Student: The target is a DUF1488 domain-containing protein from an unclassified Variovorax, possibly just one domain of it.

Target sequence: MTSDAIYCFDRASVLFSIYPDGLTGRRVIAEISEDALRDLFGATGGGDSLVQACREHFGVIEQTALHHHRRDPTRPVALVTDDFSVSAVVSEA

Starting antibody Fv, with each chain numbered sequentially: VH: QVQLVQSGSEVKKPGASVTVSCKASGYTFTSYLIHWVRQAPGQGLEWIGWIDPDTDFTNYGQKFEDRVSMTRETSISTAYMELRSLRSDDTAVYYCLTFGVRGGNLEAYWGQGTLVTVSS VL: DIQMTQSPSTLSASVGDRVTITCRASQTVGTRLAWYQQKPGKAPNILIYKTSNLANGVPARFSGGGSGTEFTLTISGLQPDDFATYYCQQTYDFPYTFGQGTKVEIK

Predicted complex (target, then binder):
């Protein structure tokens, strides 16, 4: 579980770190929208609930963020509800 | 009532360091990012970075990464920004700020600003 | 870094006028564009976030529009309190970056 997740009010998103080159490598700041956390990951309240949902489901969130970063490292990683599909995840594994 | 109160103005020589403090009140300090922004005289605004007061994690603008350190002391709800190796073009008003939501709409809370003057 | 360019740099207007300020980004910022108002000797205040959402307590005469690389702030029925400098800010990518400002002056 990541300890660096934080709700960012000006972005309406939880910010977190990913490490595309391993934990000793570079840090990339990624985000997941509050709507995705509510829609898919059980968030029910304000910032603390959103952060907790991100932490509890960090495995799939991190892998999705890494996938987006590797496809286009020049764009910010900003995950929304449509970035998470059981069919898409299964077909890409 | 949310309030951010910054330390007083500073006069520094080139090569010195400065630390600006930002004391928060009226909210849960560890739940909100603190951003730092500066404004040179007669110029626009420049974002420096943010600190997560809960974890001490930071995100700095690349321009500042080698010279800035952001820290905090949670027991006194205070954030700090240190800028090292000062040059004359670091002369600016430095602001801390945080964001929140009231009635479903974003709001911003700014410190009053701290003038840092760098001159020989 | 994403560069933000405002036009005009200075605008003279009268109470009651409709004024429009333009902000251009060097690359797409989607809808992640904010507007700030600043009066002399004071910190900025947020007016608009995510292109068109009014921040808390901002009068309805302020409105924002645009997307991608082109954005506008409009003040309909300028009031005495509105003579200030206005800044756009992209919040799409770190570092956040601001336009150089537009000063709205009394004619």
């Amino acid at each position: 579980m990541t300890s660096d997740a934080i709700y960012c009010f000006d972005r309406a998103s939880v910010l977190f770190s990913i490490y595309p080159d391993g934990l000793t490598g570079r840090r990339v700041i990624a985000e997941i929208s509050e709507d995705a956390l509510r829609d898919l990951f059980g968030a029910t309240g304000g910032g603390d609930s959103l952060v907790q949902a991100c932490r509890e489901h960090f495995g799939v969130i991190e892998q999705t963020a890494l996938h987006h970063h590797r496809r286009d490292p020049t764009r910010p990683v900003a995950l929304v509800t449509d970035d998470f599909s059981v069919s898409a995840v299964v077909s890409e594994a | 009532q949310v309030q951010l109160v910054q330390s007083g103005s500073e006069v520094k020589k080139p090569g010195a360091s400065v630390t600006v403090s930002c004391k928060a009140s009226g909210y849960t300090f560890t739940s909100y990012l603190i951003h730092w922004v500066r404004q040179a005289p007669g110029q626009g605004l420049e974002w420096i970075g943010w600190i997560d007061p809960d974890t001490d994690f930071t995100n700095y603008g690349q321009k500042f990464e080698d010279r800035v350190s952001m820290t905090r002391e949670t027991s006194i709800s205070t954030a700090y920004m240190e800028l090292r190796s000062l040059r004359s073009d670091d002369t600016a008003v430095y602001y801390c700020l945080t964001f929140g939501v009231r009635g479903g709409n974003l709001e911003a809370y700014w410190g009053q600003g701290t003038l840092v003057t760098v001159s020989s | 870094d994403i560069q933000m360019t405002q036009s005009p740099s200075t605008l003279s207007a009268s109470v009651g006028d409709r004024v429009t300020i333009t902000c251009r980004a060097s690359q797409t910022v989607g809808t992640r564009l904010a507007w700030y108002q600043q009066k002399p000797g004071k910190a900025p205040n947020i007016l608009i976030y995510k292109t068109s959402n009014l921040a808390n307590g901002v009068p309805a005469r302020f409105s924002g529009g645009g997307s991608g690389t082109e954005f506008t702030l409009t003040i309909s029925g300028l009031q005495p309190d509105d003579f200030a400098t206005y800044y756009c800010q992209q919040t799409y990518d770190f570092p956040y970056t601001f336009g150089q400002g537009t000063k709205v002056e009394i004619k």

Tutor: All the structures and outcomes here come from computation, not from laboratory measurement.

Student: The first variant combines VH Leu33Phe and VL Tyr92Glu. Leu33 rests against target Ile6 and Cys8, while Tyr92 lies on target Pro76 and hydrogen-bonds through its backbone to target Arg11. What happens?

Tutor: The modelled interaction gets much weaker, and no reliable binding arrangement emerges. Phenylalanine may crowd the leucine's site, or glutamate may be a poor substitute for a ring against proline. Either could be responsible.

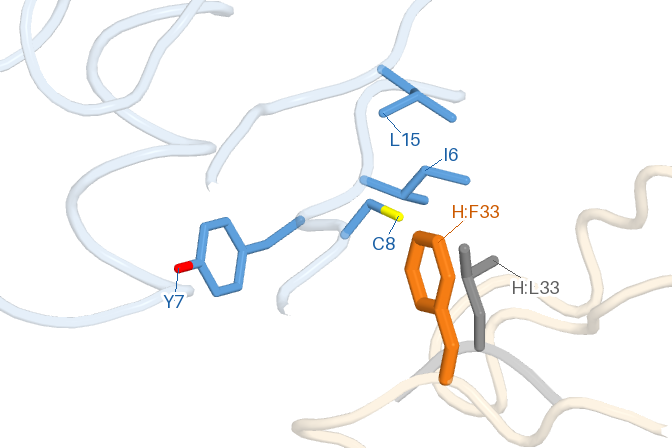
VH Leu33Phe near target Ile6, Tyr7, Cys8 and Leu15, with the old side chain gray, the new one orange and target residues blue. Dashes in these pictures mark polar contacts in a single prediction; the text goes by what most predictions agree on, which may be fewer bonds.

Student: What about VH Phe99Tyr with VL Thr91His? Phe99 sits against target Asp10, and the backbone of Thr91 hydrogen-bonds to target Arg11.

Tutor: This pair is expected to help, and it becomes the current lead. Tyr99 stays against Asp10. His91 keeps the Arg11 bond and adds one to the backbone of Asp10, while VL Arg32 gains a hydrogen bond to target Ser13. More polar partners probably suit this charged patch, though neither replacement can take the credit alone.

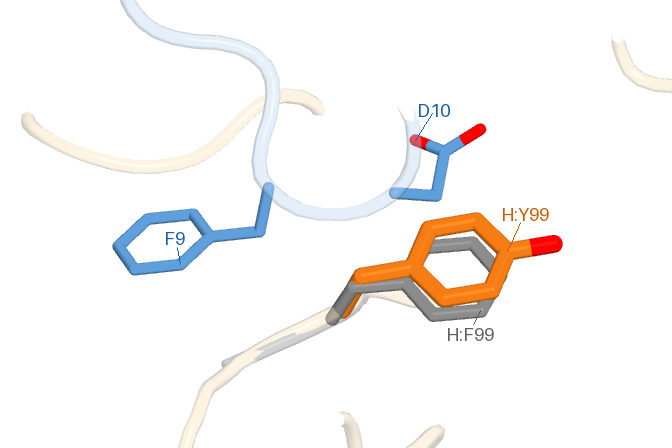
VH Phe99Tyr beside target Phe9 and Asp10.

Student: From that lead, how does VH Leu33Arg fare, replacing the leucine that touches target Ile6 and Cys8?

Tutor: The modelled interaction weakens sharply, leaving the antibody's placement uncertain. Arginine probably brings too much length and an unpaired charge into a snug, greasy site. A tight fit there would also be consistent with the earlier phenylalanine variant.

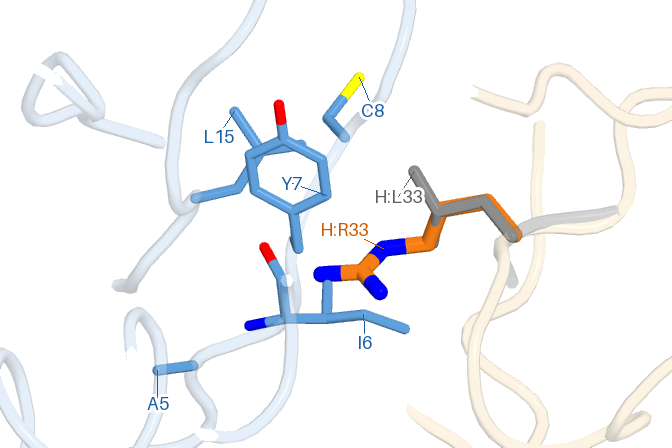
VH Leu33Arg, overlaid on the lead's pose, near target Ile6, Cys8 and Leu15.

Student: Next are VH Tyr32Leu and VL Asp93Asn. The tyrosine leans on target Phe9, and the aspartate on target Pro76.

Tutor: They are expected to hurt a great deal. Both new residues keep those partners, and VH Thr55 gains contact with target Asp4, but VL Tyr92 loses a hydrogen bond that the lead makes to target Arg75. Leucine may cover Phe9 less well than a ring does, although these modest shifts hardly explain so large a drop.

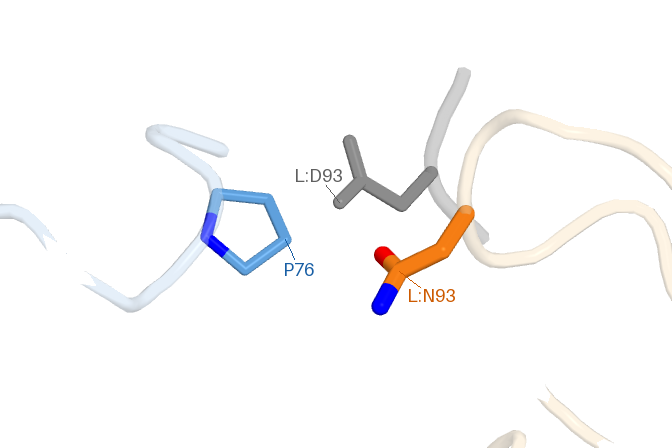
VL Asp93Asn beside target Pro76.

Student: Suppose we combine VH Asp52Arg with VL Tyr96Phe. Asp52 touches target Ile6, and Tyr96 both presses against and hydrogen-bonds to target Asp10 and Arg11.

Tutor: The modelled interaction is far weaker, with no dependable structure for the complex. Phenylalanine lacks the hydroxyl that tyrosine offers those charged residues, which is a plausible cost. Arginine may also be awkward beside Ile6, so the cause stays open.

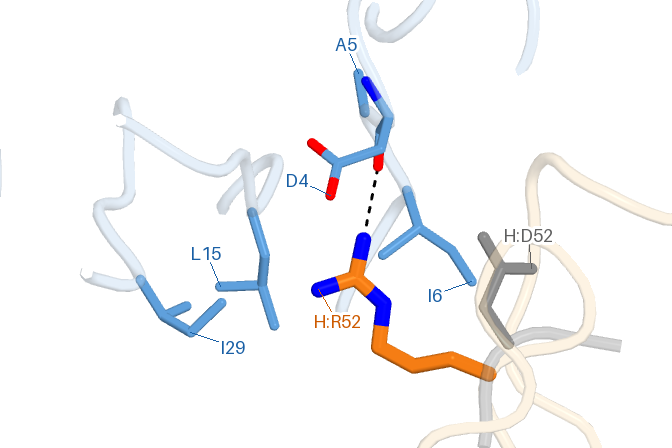
VH Asp52Arg near target Asp4, Ile6, Leu15 and Ile29.

Student: And VH Tyr32Arg with VH Phe57Gly? Those rings lie against target Phe9 and Asp4, respectively.

Tutor: That combination is expected to hurt badly, and the prediction settles on no clear pose. Glycine removes a side chain altogether and can loosen a loop, while arginine puts a charge beside Phe9. Lost ring packing at either site could account for it.

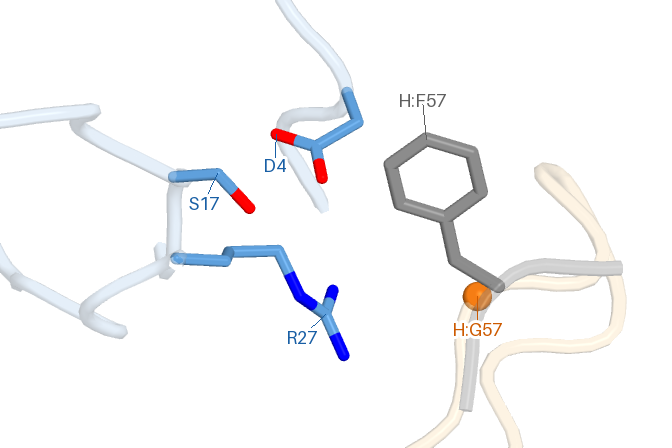
VH Phe57Gly, overlaid on the lead's pose, near target Asp4, Ser17 and Arg27.

Student: Another variant pairs VH Ser31Leu with VH Tyr32Thr. Ser31 only grazes target Tyr7 and Phe9, while Tyr32 rests on Phe9.

Tutor: Here the modelled interaction gets much weaker, and the complex cannot be placed with confidence. Threonine is probably too short to cover Phe9 as tyrosine does, though the added bulk of Leu31 could also interfere.

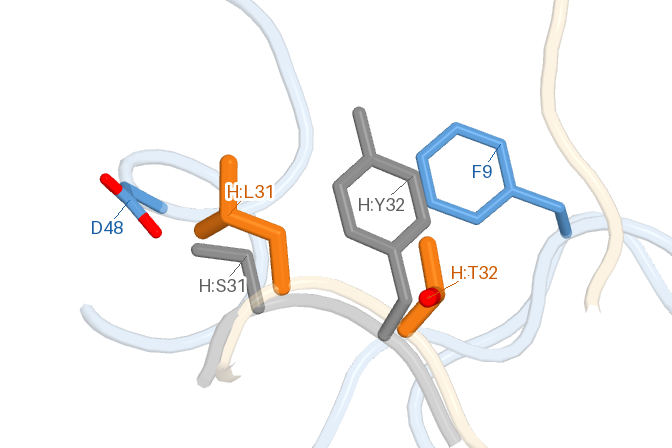
VH Ser31Leu and Tyr32Thr, overlaid on the lead's pose, with target Phe9 and Asp48.

Student: How about VH Trp50Ile and VL Thr28Glu? In the current lead, Trp50 covers target Leu15 and Ile29, and Thr28 just brushes target Arg75.

Tutor: A large loss is predicted, with no trustworthy pose to inspect. Isoleucine is hydrophobic, but it probably cannot span those strand residues as tryptophan's broad ring does. Any attraction between Glu28 and Arg75 fails to rescue the pair, and the glutamate's own effect is unknown.

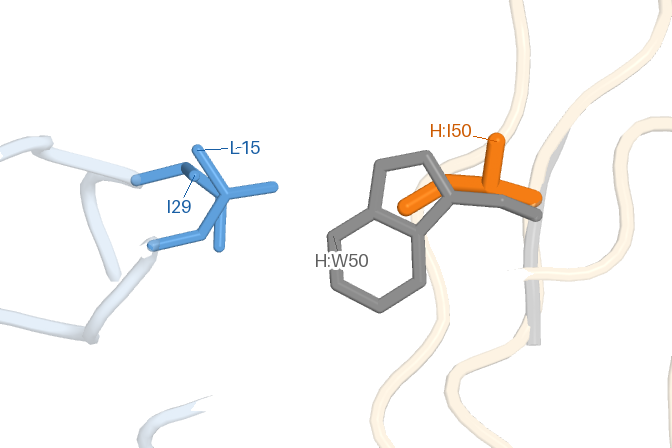
VH Trp50Ile, overlaid on the lead's pose, with target Leu15 and Ile29.

Student: Now take VH Tyr99Ser with VL Tyr92Leu. Tyr99 lies against target Asp10. Tyr92 meets target Pro76 and hydrogen-bonds to target Arg75, as well as to Arg11 through its backbone.

Tutor: These are expected to hurt severely, and the docking becomes ambiguous. Serine could leave a gap beside Asp10, and leucine has neither a flat ring for Pro76 nor a polar tip for Arg75. Their effects cannot be separated.

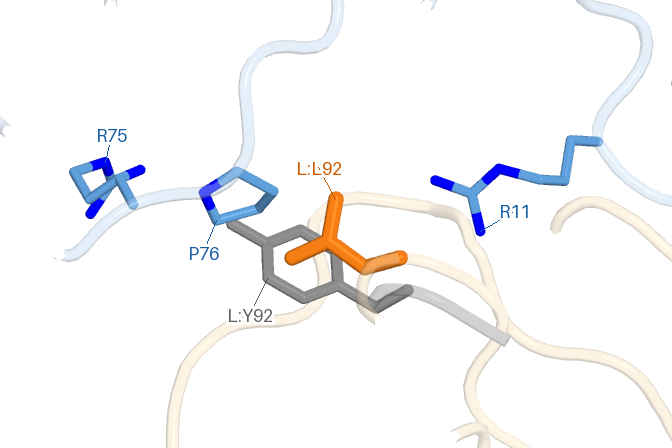
VL Tyr92Leu near target Arg11, Arg75 and Pro76.

Student: VH Tyr32 and VH Val101 both contact target Phe9. What do Tyr32Met and Val101Phe do together?

Tutor: They make the modelled interaction much weaker. Both still reach Phe9, but VL Tyr92 loses its hydrogen bond to target Arg75. The altered shapes may fit around Phe9 less well. Every variant so far without Tyr32 has fared poorly, though always with another replacement alongside.

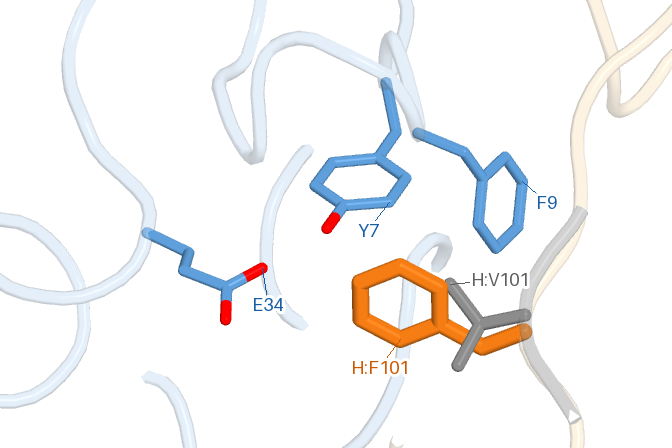
VH Val101Phe near target Tyr7, Phe9 and Glu34.

Student: What about VH Asp52Tyr alone, where the aspartate touches target Ile6?

Tutor: The modelled interaction gets stronger, so this is now the current lead. Tyr52 keeps the Ile6 contact and VH Trp50 joins it there, although VL Arg32 loses its bond to target Ser13. An uncharged residue probably suits a site next to hydrophobic Ile6 and acidic target Asp4 better than aspartate does.

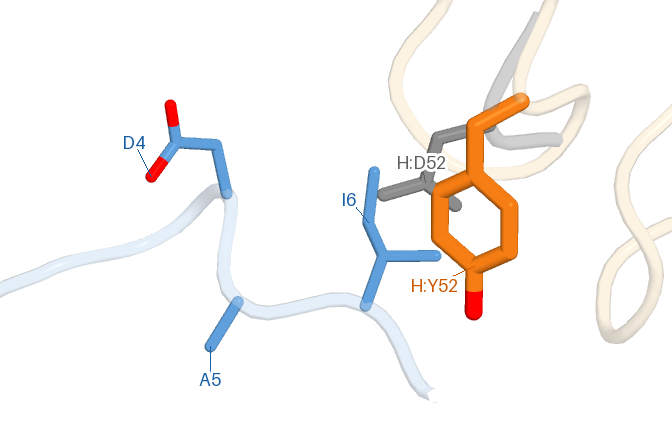
VH Asp52Tyr beside target Asp4, Ala5 and Ile6.

Student: With Tyr52 in place, the next replacement is VH Leu106Phe. The leucine nestles against target Phe9 and Asp10.

Tutor: This is expected to hurt. Phe106 keeps both partners, and VH His35 picks up a hydrogen bond to Asp10, but VH Tyr32 and Val101 lose contact with Phe9. The larger ring seems to disrupt its neighbors' packing, costing more than the added bond returns.

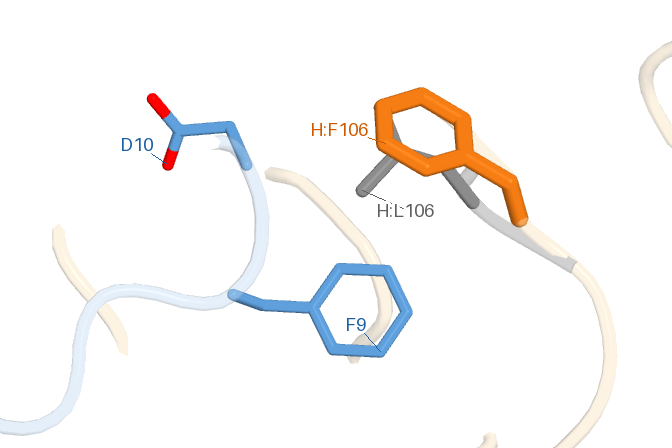
VH Leu106Phe beside target Phe9 and Asp10.

Student: Then come VH Phe57Met and VL Tyr96Met. Phe57 touches target Asp4, while Tyr96 packs against target Asp10 and Arg11 and hydrogen-bonds to them.

Tutor: The modelled interaction becomes far weaker. Met57 contacts Asp4 and target Arg27, and VL Arg32 regains its bond to target Ser13, but Met96 hardly reaches Asp10 or Arg11. Losing the tyrosine's hydrogen bonds is the likelier cause, consistent with the earlier Tyr96Phe variant, though neither isolates it.

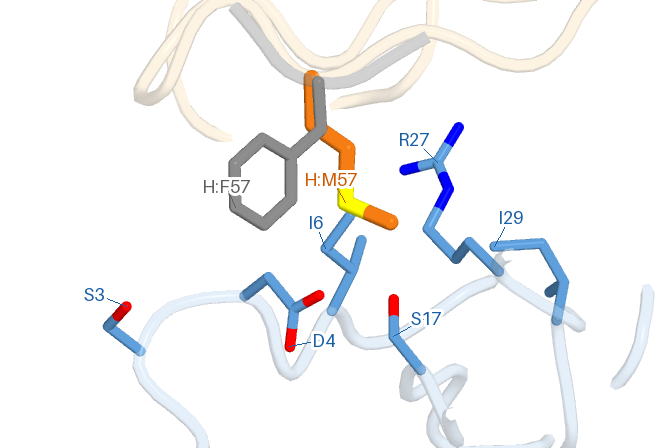
VH Phe57Met near target Asp4, Ile6, Arg27 and Ile29.

Student: What happens with VH Tyr52Asn plus VL Asp93Trp? Tyr52 sits on target Ile6, and Asp93 on target Pro76.

Tutor: The pair is expected to help and takes over as the current lead. Trp93 spreads across target Arg11, Ile29, Ala30, Glu31 and Pro76. Asn52 still touches Ile6 and hydrogen-bonds to the backbone of target Asp4, which VH Thr55 now contacts too. In exchange, VH Trp50 leaves Ile6, VL Tyr92 loses its Arg75 bond, and VL Tyr96 stops packing against target Asp10 while keeping its hydrogen bonds. Tryptophan probably fills surface that aspartate left bare, but asparagine's new bond may contribute as well.

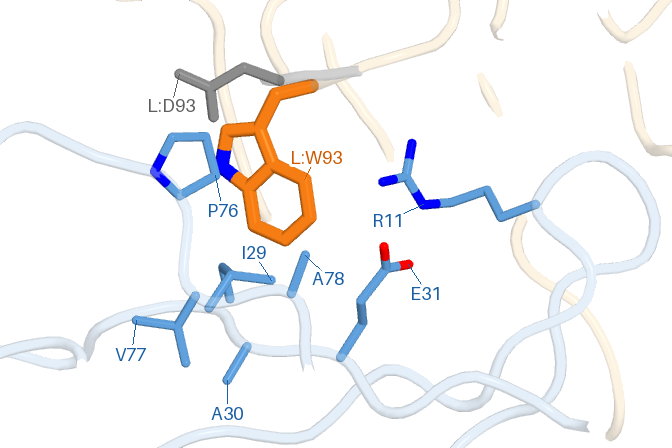
VL Asp93Trp among target Arg11, Ile29, Ala30, Glu31 and Pro76.

Student: On that lead, what does VH Thr30Val do? The threonine has only a glancing contact with target Ile6.

Tutor: The modelled interaction is essentially unchanged, so the lead keeps threonine. Valine also just skims Ile6. Exchanging a hydroxyl for a methyl probably matters little this far toward the edge.

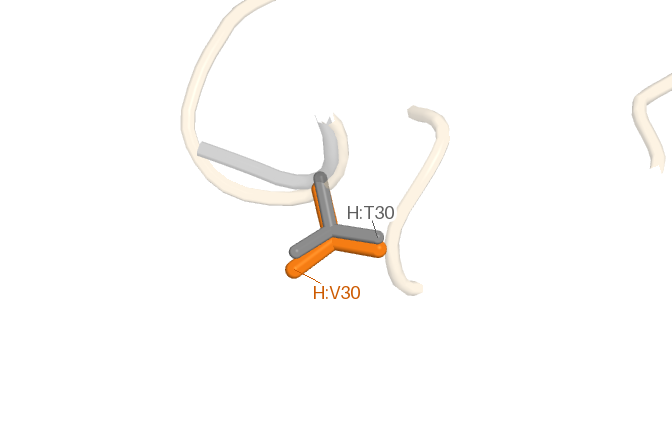
VH Thr30Val, with no target residue near enough to be drawn.

Student: And VH Val101Thr, where the valine rests on target Phe9?

Tutor: It is expected to make little difference, and the lead keeps valine. Threonine has nearly the same branched shape and still touches Phe9, suggesting that size matters more here than a purely hydrophobic surface.

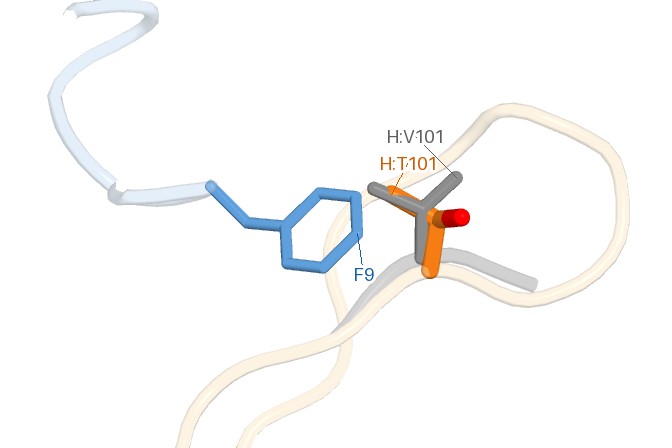
VH Val101Thr beside target Phe9.

Student: What about VH Pro53Tyr with VH Leu106Tyr? Pro53 lightly brushes target Ile6, and Leu106 contacts target Phe9 and Asp10.

Tutor: The modelled interaction gets much weaker. Tyr53 finds no lasting partner, and Tyr106 keeps Asp10 but loses Phe9. VH His35 gains a bond to Asp10, while VH Phe57 shifts from target Arg27 toward Ile6 and Leu15. VH Asn52 and Thr55 both let go of target Asp4. Removing proline may reshape that loop, and a ring at VH 106 again seems to disturb the packing around Phe9.

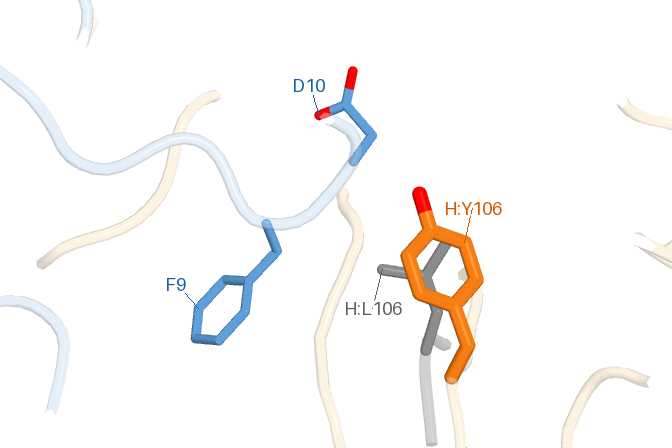
VH Leu106Tyr beside target Phe9 and Asp10.

Student: Which design comes out best overall?

Tutor: The one carrying VH Asp52Asn, VH Phe99Tyr, VL Thr91His and VL Asp93Trp. Its modelled interaction is far stronger than that of the starting design, and its interface is confidently predicted.

Final sequence: VH: QVQLVQSGSEVKKPGASVTVSCKASGYTFTSYLIHWVRQAPGQGLEWIGWINPDTDFTNYGQKFEDRVSMTRETSISTAYMELRSLRSDDTAVYYCLTYGVRGGNLEAYWGQGTLVTVSS VL: DIQMTQSPSTLSASVGDRVTITCRASQTVGTRLAWYQQKPGKAPNILIYKTSNLANGVPARFSGGGSGTEFTLTISGLQPDDFATYYCQQHYWFPYTFGQGTKVEIK

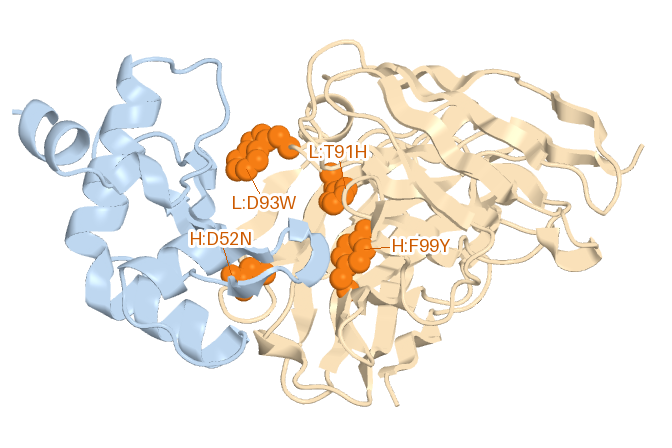
The whole final complex, with the target pale blue, the binder pale orange and side chains that differ from the start as orange spheres.

Student: So what does this target want from a binder?

Tutor: Around target Asp10 and Arg11, the predictions favor rings that can hydrogen-bond. VL His91 and Tyr96 supply such bonds, supported by the backbone of VL Tyr92 and the packing of VH Tyr99 and VL Phe94. Nearby, VL Arg32 forms a salt bridge with target Glu31, and a broad tryptophan at VL 93 covers the surface from target Ile29 to Pro76.

On the hydrophobic side, they favor VH Leu33 against target Ile6 and Cys8, VH Trp50 over target Leu15 and Ile29, and an uncharged asparagine or tyrosine at VH 52. Target Phe9 is best served by VH Tyr32, VH Leu106 and a small branched residue at VH 101.

The clearest things to avoid are arginine at VH 33 and an aromatic ring at VH 106. The predictions also discourage giving up VH Tyr32, Trp50 or Phe57, or VL Tyr92 or Tyr96, although that evidence comes entirely from paired replacements.